Researcher: A lone arginine sits beside a patch of valines at the binding site of our target, a DUF4351 domain-containing protein from Chroococcales.

The target sequence is: MERGKEIGELRGMERGKEIGVLEKSRDAIKTVLTVRFGEISSEIEEIIGKMTNPTILEELLKLAATANSLAEFRQSLARIQ

The starting minibinder, 73 residues long, is: SRPEMTKILRKIKKIVEEIDDPDLKEVLRVLSEFFEDVANDDDGSESVDEFLKVLLEILKELLKKFLRREANN

Modelled complex:
Amino acid sequence: MERGKEIGELRGMERGKEIGVLEKSRDAIKTVLTVRFGEISSEIEEIIGKMTNPTILEELLKLAATANSLAEFRQSLARIQ
Amino acid sequence: SRPEMTKILRKIKKIVEEIDDPDLKEVLRVLSEFFEDVANDDDGSESVDEFLKVLLEILKELLKKFLRREANN
Repeated sequence: MERGKEIGELRGMERGKEIGVLEKSRDAIKTVLTVRFGEISSEIEEIIGKMTNPTILEELLKLAATANSLAEFRQSLARIQ
Repeated sequence: SRPEMTKILRKIKKIVEEIDDPDLKEVLRVLSEFFEDVANDDDGSESVDEFLKVLLEILKELLKKFLRREANN
């Protein structure tokens, strides 16, 4: 009984870390875009906020840091979806 | 490894102090602090280590662009 509860709590903690990384990734993307290009549209914020694939979020973070313009980022974002 | 990534981040932070471009400096500062936040919240999980590698590559890419721009002046 107690061992089963402890195992469930450990797995829940690991999922919490994964969800936290996703949220930090989304925040980093928005921050980089805001610093580089200024305010971003609520459309972009919503699309990023719905992303749950960590590999895609990693690619978006790299794109946010390397894209030459917000238009380029938006075009790439549409293709990744 | 995470200790090696942390050593590289420390070198990057020293280079960032010398950057004259305020927008690039702020992006690098934000990403460096993000790296530290993620690393401090985690005790070594493999999924977090993979994410930290991505962050470090981004920092390196941005620094390479800055250094090329400086060499061309």

How do they meet?

Modeller: The structures and outcomes here are all computed predictions, with no experiment to confirm them. On binder helix 2, E26 and V27 touch target V35, V30 meets target T31, and L31 meets target V32. Binder F34 lies across target K24, S25 and A28, while binder D41 and D43 form salt bridges with target K24 and K17, respectively. On binder helix 3, F51, V54, I58 and L62 follow the target helix carrying E58, L61, K62 and A65. Each candidate is made from, and compared with, the best design so far, called the template.

Researcher: What does V27E do, on binder helix 2?

Modeller: Predicted affinity decreases sharply. The valine rests against target V35, whereas with glutamate the binder cannot be placed reliably. A charged group probably pays too much to shed its water beside this nonpolar patch. The starting design remains the template.

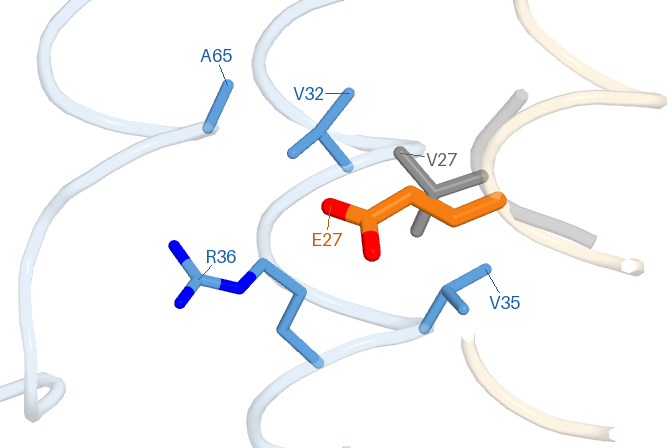
V27E is shown near target V32, V35, R36 and A65, with the old side chain gray, the new one orange and target residues blue. The close-ups each come from a single predicted structure, whose polar contacts are dashed; the text counts only contacts that most of the models share.

Researcher: And D23E, a turn earlier on that helix?

Modeller: The modelled interface improves, and this candidate becomes the template. Aspartate only grazes target V35, but glutamate, one methylene longer, lies against target R36 and forms a salt bridge with it. The extra reach seems to help, even though binder D43 loses its bridge to target K17.

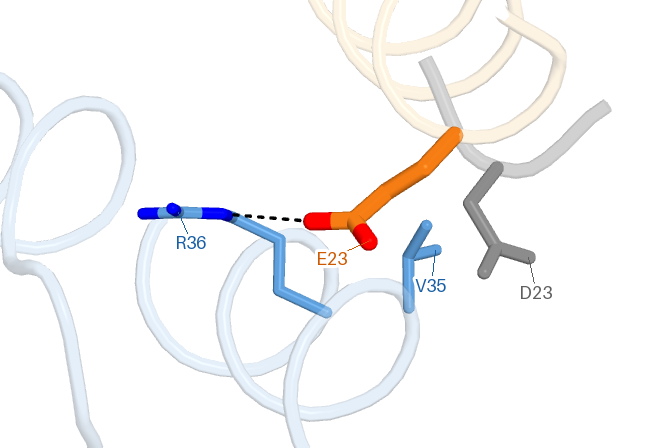
D23E is shown beside target V35 and R36.

Researcher: What about F34H+D41H, both on helix 2?

Modeller: Predicted binding is weaker, so neither edit is kept. In the template, F34 spans target K24, S25, A28 and L61, of which histidine retains only A28. Binder position 41 loses its salt bridge to target K24. Elsewhere, binder E23 loses its bridge to target R36, while D43 regains the one to target K17. Either edit could account for the decline.

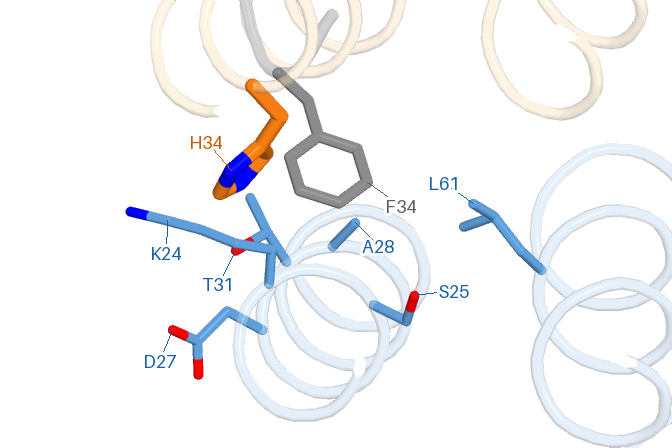
F34H is shown among target K24, S25, A28 and L61.

Researcher: How does V27Y fare?

Modeller: Predicted affinity is far lower, and the template stands. The valine fits against target V35 and R36, but tyrosine leaves no dependable arrangement of the chains. Taken with the glutamate result, this suggests a spot that accepts neither charge nor a large ring.

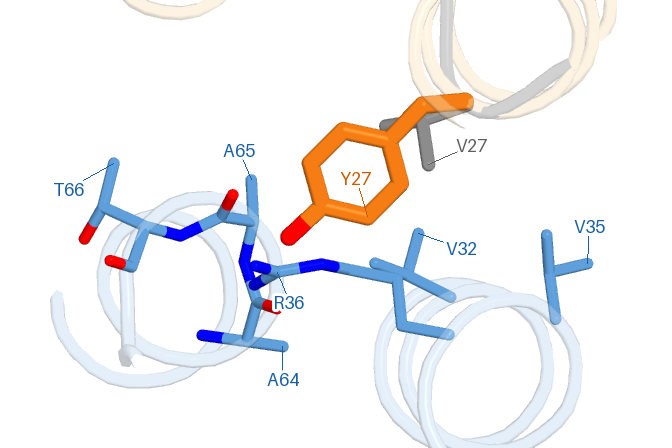
V27Y is laid onto the earlier design's pose, near target V32, V35, R36 and A65.

Researcher: On helix 3, what comes of F51L+V54T?

Modeller: Predicted affinity increases greatly, and both edits enter the template. Leucine keeps the contact with target E58 while giving up those phenylalanine makes with target V21 and S25. Threonine is shaped like valine but carries a hydroxyl, turning a simple contact with target E58 into a hydrogen bond. That polar partner may suit the carboxylate, and leucine may let the helix settle better, but their contributions cannot be separated.

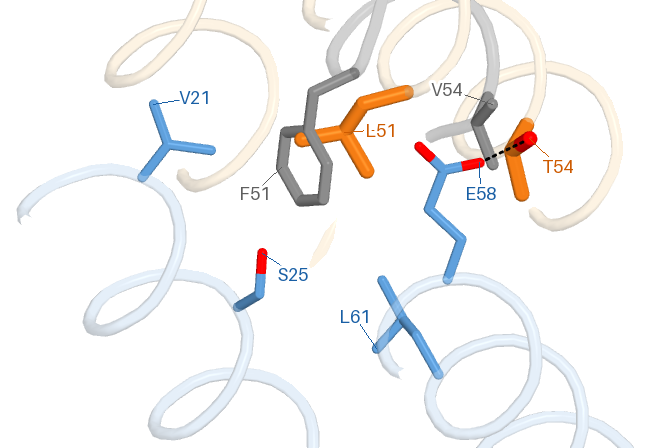
F51L+V54T is shown with target V21, S25, E58 and L61.

Researcher: Back on helix 2, what does E23L do?

Modeller: Predicted affinity is about the same, so E23 stays. In this template the glutamate touches target R36 without a salt bridge, and leucine leans on target V35 instead. Since both outreach aspartate, getting to the target surface may matter more here than carrying a charge.

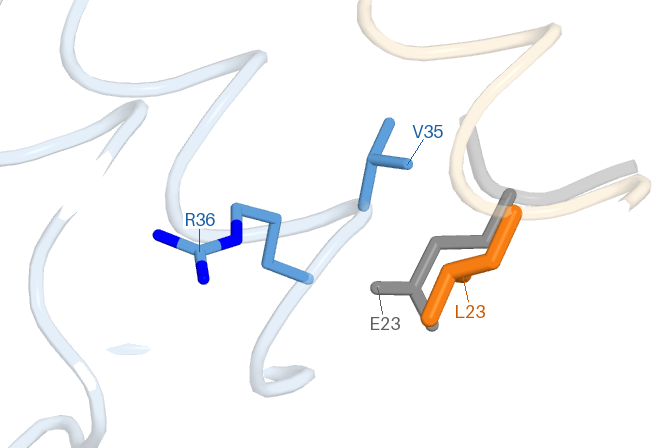
E23L is shown next to target V35 and R36.

Researcher: And K65Q, toward the end of helix 3?

Modeller: It is expected to reduce affinity and is not kept. Lysine only brushes target T66, and glutamine makes no lasting contact, although binder T54 gains one with target K62. Lost length or charge may matter, but so faint an initial contact explains little.

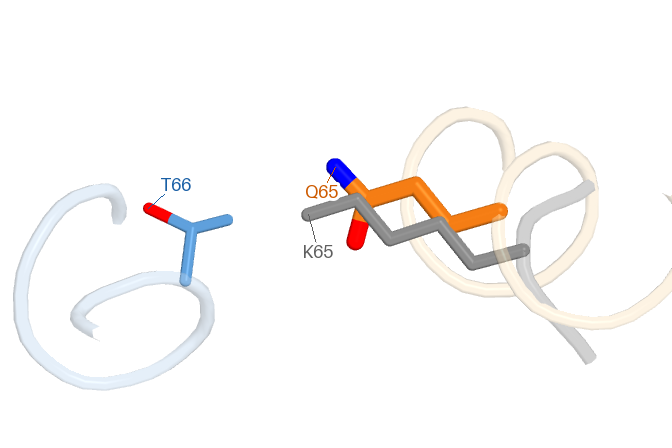
K65Q is shown near target T66.

Researcher: What happens with D41W, at the end of helix 2?

Modeller: The modelled interface deteriorates badly, so D41 stays. Tryptophan spreads over target K17, G20 and K24, but the salt bridge to K24 is gone. Beside these lysines, a small acid appears to be worth more than a broad aromatic surface.

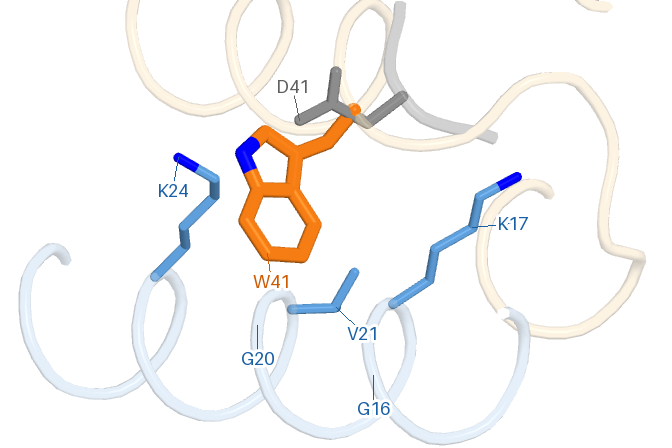
D41W is shown with target K17, G20, V21 and K24.

Researcher: What about D37E+L51M, on helices 2 and 3 respectively?

Modeller: Predicted affinity is lower, and the template is unchanged. Binder position 37 still touches target K24, and position 51 still touches target E58, so the contacts do not explain it. Both new side chains are longer and more flexible, which could carry a cost, but neither edit can be singled out.

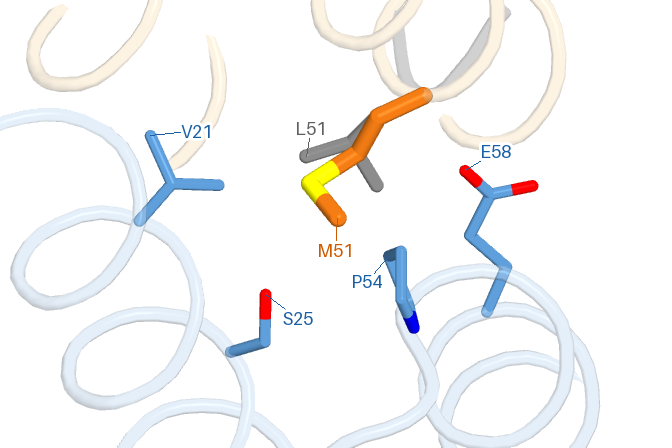
L51M is shown among target V21, S25, P54 and E58.

Researcher: How does F34P turn out, in the middle of helix 2?

Modeller: Predicted binding is much weaker, and the edit is dropped. The template's ring covers target K24, S25, A28 and L61, while the proline candidate has no trustworthy placement. Proline removes that broad surface and lacks the backbone hydrogen a helix relies on, so it may disturb the binder's own shape too.

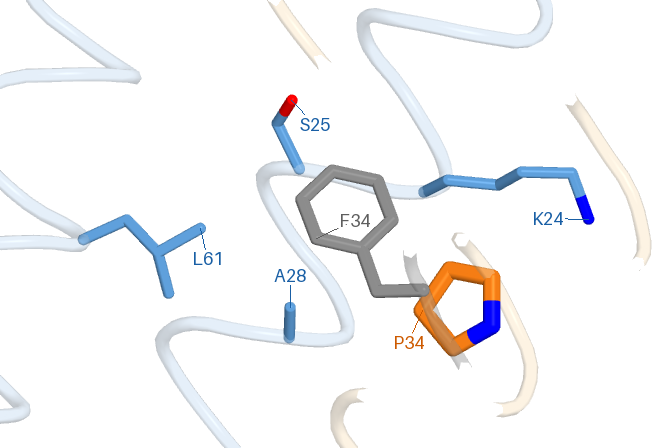
F34P is shown with target K24, S25, A28 and L61.

Researcher: And V27I, which adds one methylene?

Modeller: Predicted affinity decreases steeply, so valine stays. Isoleucine still touches target V35 and R36, but binder E23 loses its contact with R36, while binder T54 gains packing against target E58. These shifts seem small for such a drop. With tyrosine also disfavored, a tight size limit is a plausible reading.

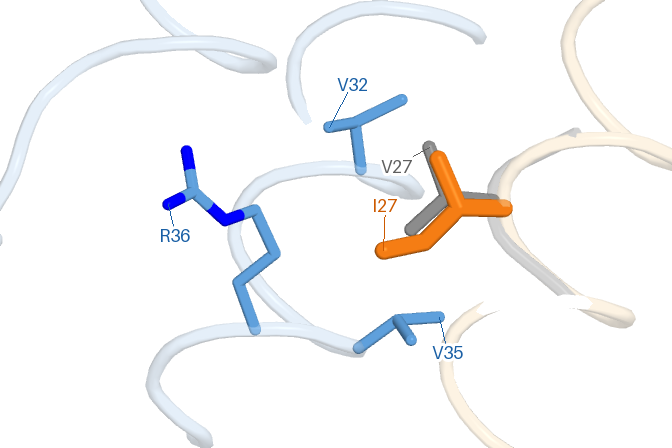
V27I is shown beside target V32, V35 and R36.

Researcher: What does K65R do on helix 3?

Modeller: Predicted binding is stronger, and R65 joins the template. Where lysine hardly reaches target T66, arginine lies against it and donates a hydrogen bond to its backbone. Its long reach and flat guanidinium group probably allow what lysine and glutamine do not. The gain comes despite binder L55 losing contact with target L61.

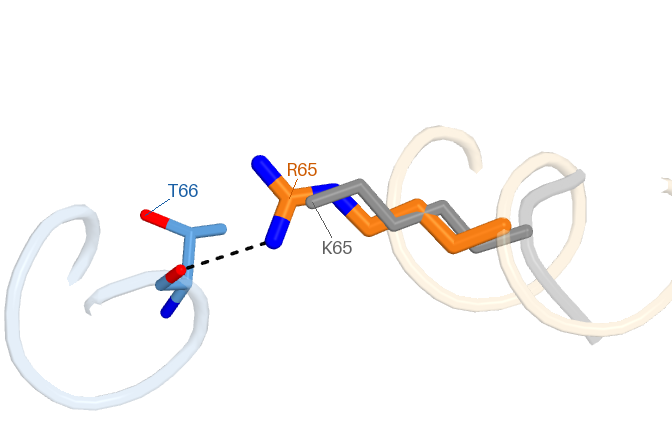
K65R is shown near target T66.

Researcher: What about E26Y+E57Y, a tyrosine on each of helices 2 and 3?

Modeller: The pair is expected to reduce affinity severely, and both glutamates stay. In the template, E26 rests on target V35 and E57 forms a salt bridge with target K62. With the tyrosines, the binder's position becomes uncertain. Added bulk or lost charge could be responsible, at either site.

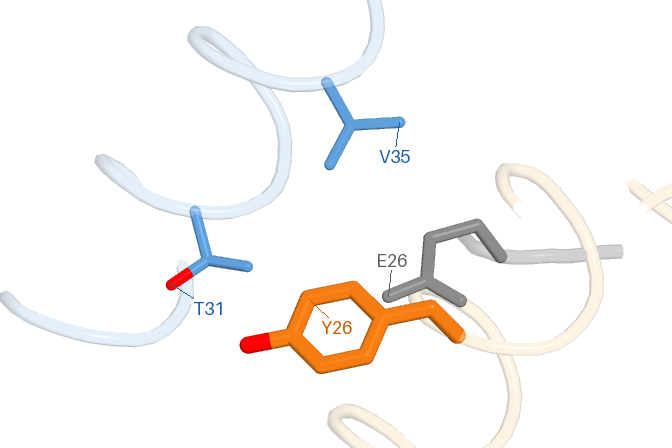
E26Y is shown with target T31 and V35.

Researcher: How does F34N compare with the template?

Modeller: Its predicted affinity is far lower, so F34 is retained. No reliable complex emerges. Asparagine is short and polar, and presumably cannot replace a ring that stretches from target K24, S25 and A28 across to L61.

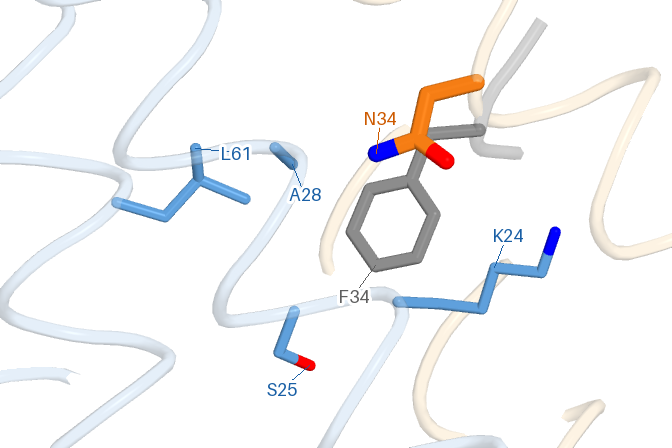
F34N is shown among target K24, S25, A28 and L61.

Researcher: And L31A, a turn earlier on helix 2?

Modeller: The modelled interface deteriorates greatly, and the edit is discarded. Leucine reaches target L61 in this template, whereas the alanine candidate finds no convincing position on the target. Trimming the side chain to a methyl probably leaves a hollow in the nonpolar middle of the interface.

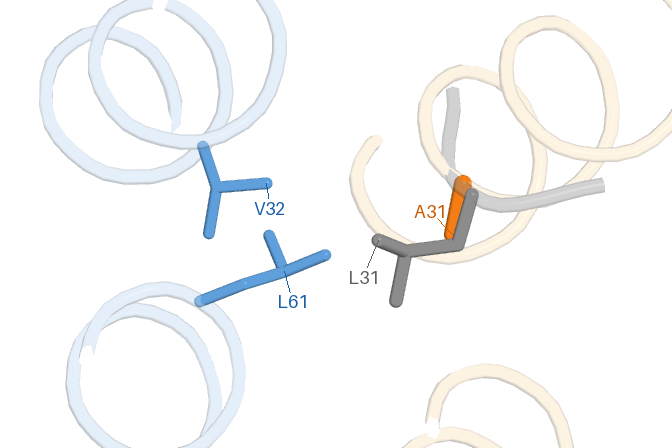
L31A is shown with target V32 and L61.

Researcher: What comes of E57D on helix 3?

Modeller: Predicted binding is essentially unchanged, and the template keeps E57. The shorter aspartate loses the salt bridge to target K62 and finds no other steady partner. That bridge therefore seems to add little, as is common when water competes for both charges.

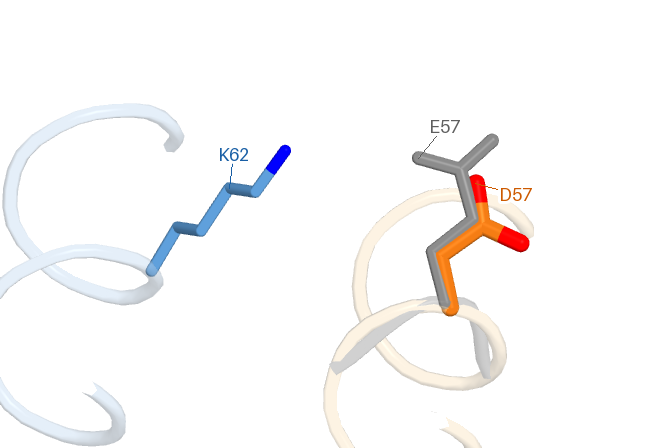
E57D is shown near target K62.

Researcher: And D37S on helix 2?

Modeller: Predicted affinity holds about level, so D37 remains. Aspartate touches target K24 and forms a salt bridge with it. Serine keeps the contact and substitutes hydrogen bonding, including through the backbone. One polar interaction appears to stand in for another.

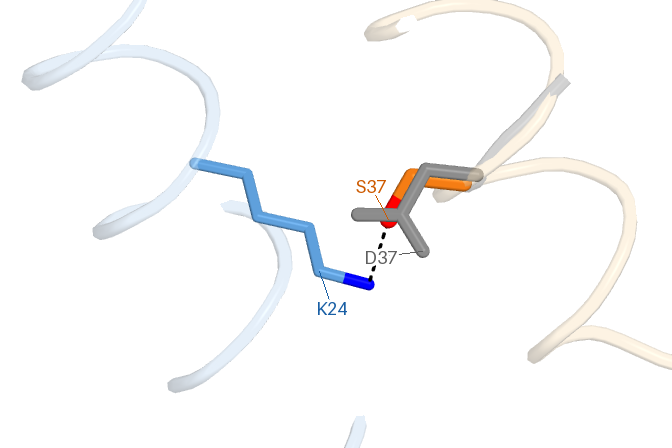
D37S is shown beside target K24.

Researcher: What does F34E do?

Modeller: Predicted binding is far weaker, and the template stays as it is. Glutamate only skims target K24 and A28, without the ring's contacts to S25 and L61. Binder V38 gains a contact with target K24, but binder L31, D37 and L51 lose their packing against target L61, K24 and E58, respectively. The ring may therefore help seat both helices, which a charge near the target lysine cannot do.

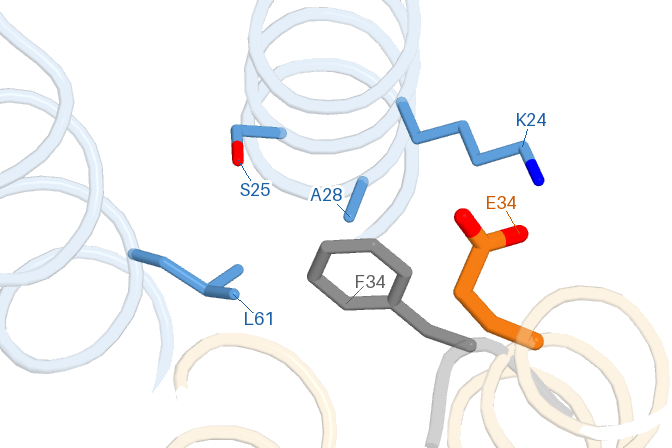
F34E is shown with target K24, S25, A28 and L61.

Researcher: Which design is best overall?

Modeller: The one carrying D23E+F51L+V54T+K65R. Its predicted affinity is far higher than that of the starting design, and its interface is modelled with confidence.

Its sequence is: SRPEMTKILRKIKKIVEEIDDPELKEVLRVLSEFFEDVANDDDGSESVDELLKTLLEILKELLKRFLRREANN

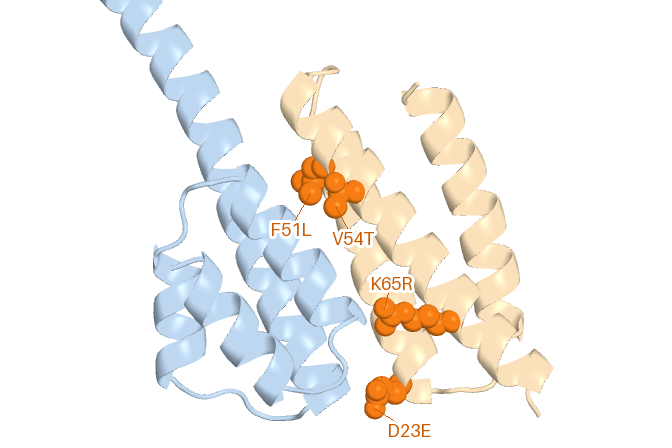
The whole final complex is shown with the target pale blue, the binder pale orange and the side chains of D23E+F51L+V54T+K65R as orange spheres.

Researcher: So what does this target want from a binder?

Modeller: The predictions favor a closely fitted nonpolar face on binder helix 2. That means valine at 27 against target V32, V35 and R36, leucine at 31 against target L61, and phenylalanine at 34 across target K24, S25, A28 and L61. Binder V30, I58 and L62 extend this face, though no candidate tests them.

Around it, they favor an aspartate at binder 41 for target K24, a side chain longer than aspartate at 23 to reach target V35 or R36, and arginine at 65 for the backbone of target T66. Facing target E58, binder L51 and the hydrogen-bonding T54 are favored as a pair. There is latitude for leucine at binder 23, serine at 37 and aspartate at 57, so not every salt bridge appears necessary.

The predictions argue against charge or even slightly more bulk at binder 27, alanine at 31, polar residues or proline at 34, tryptophan at 41 and glutamine at 65. E26Y+E57Y and D37E+L51M are also disfavored, though only as pairs, since their single edits are untested.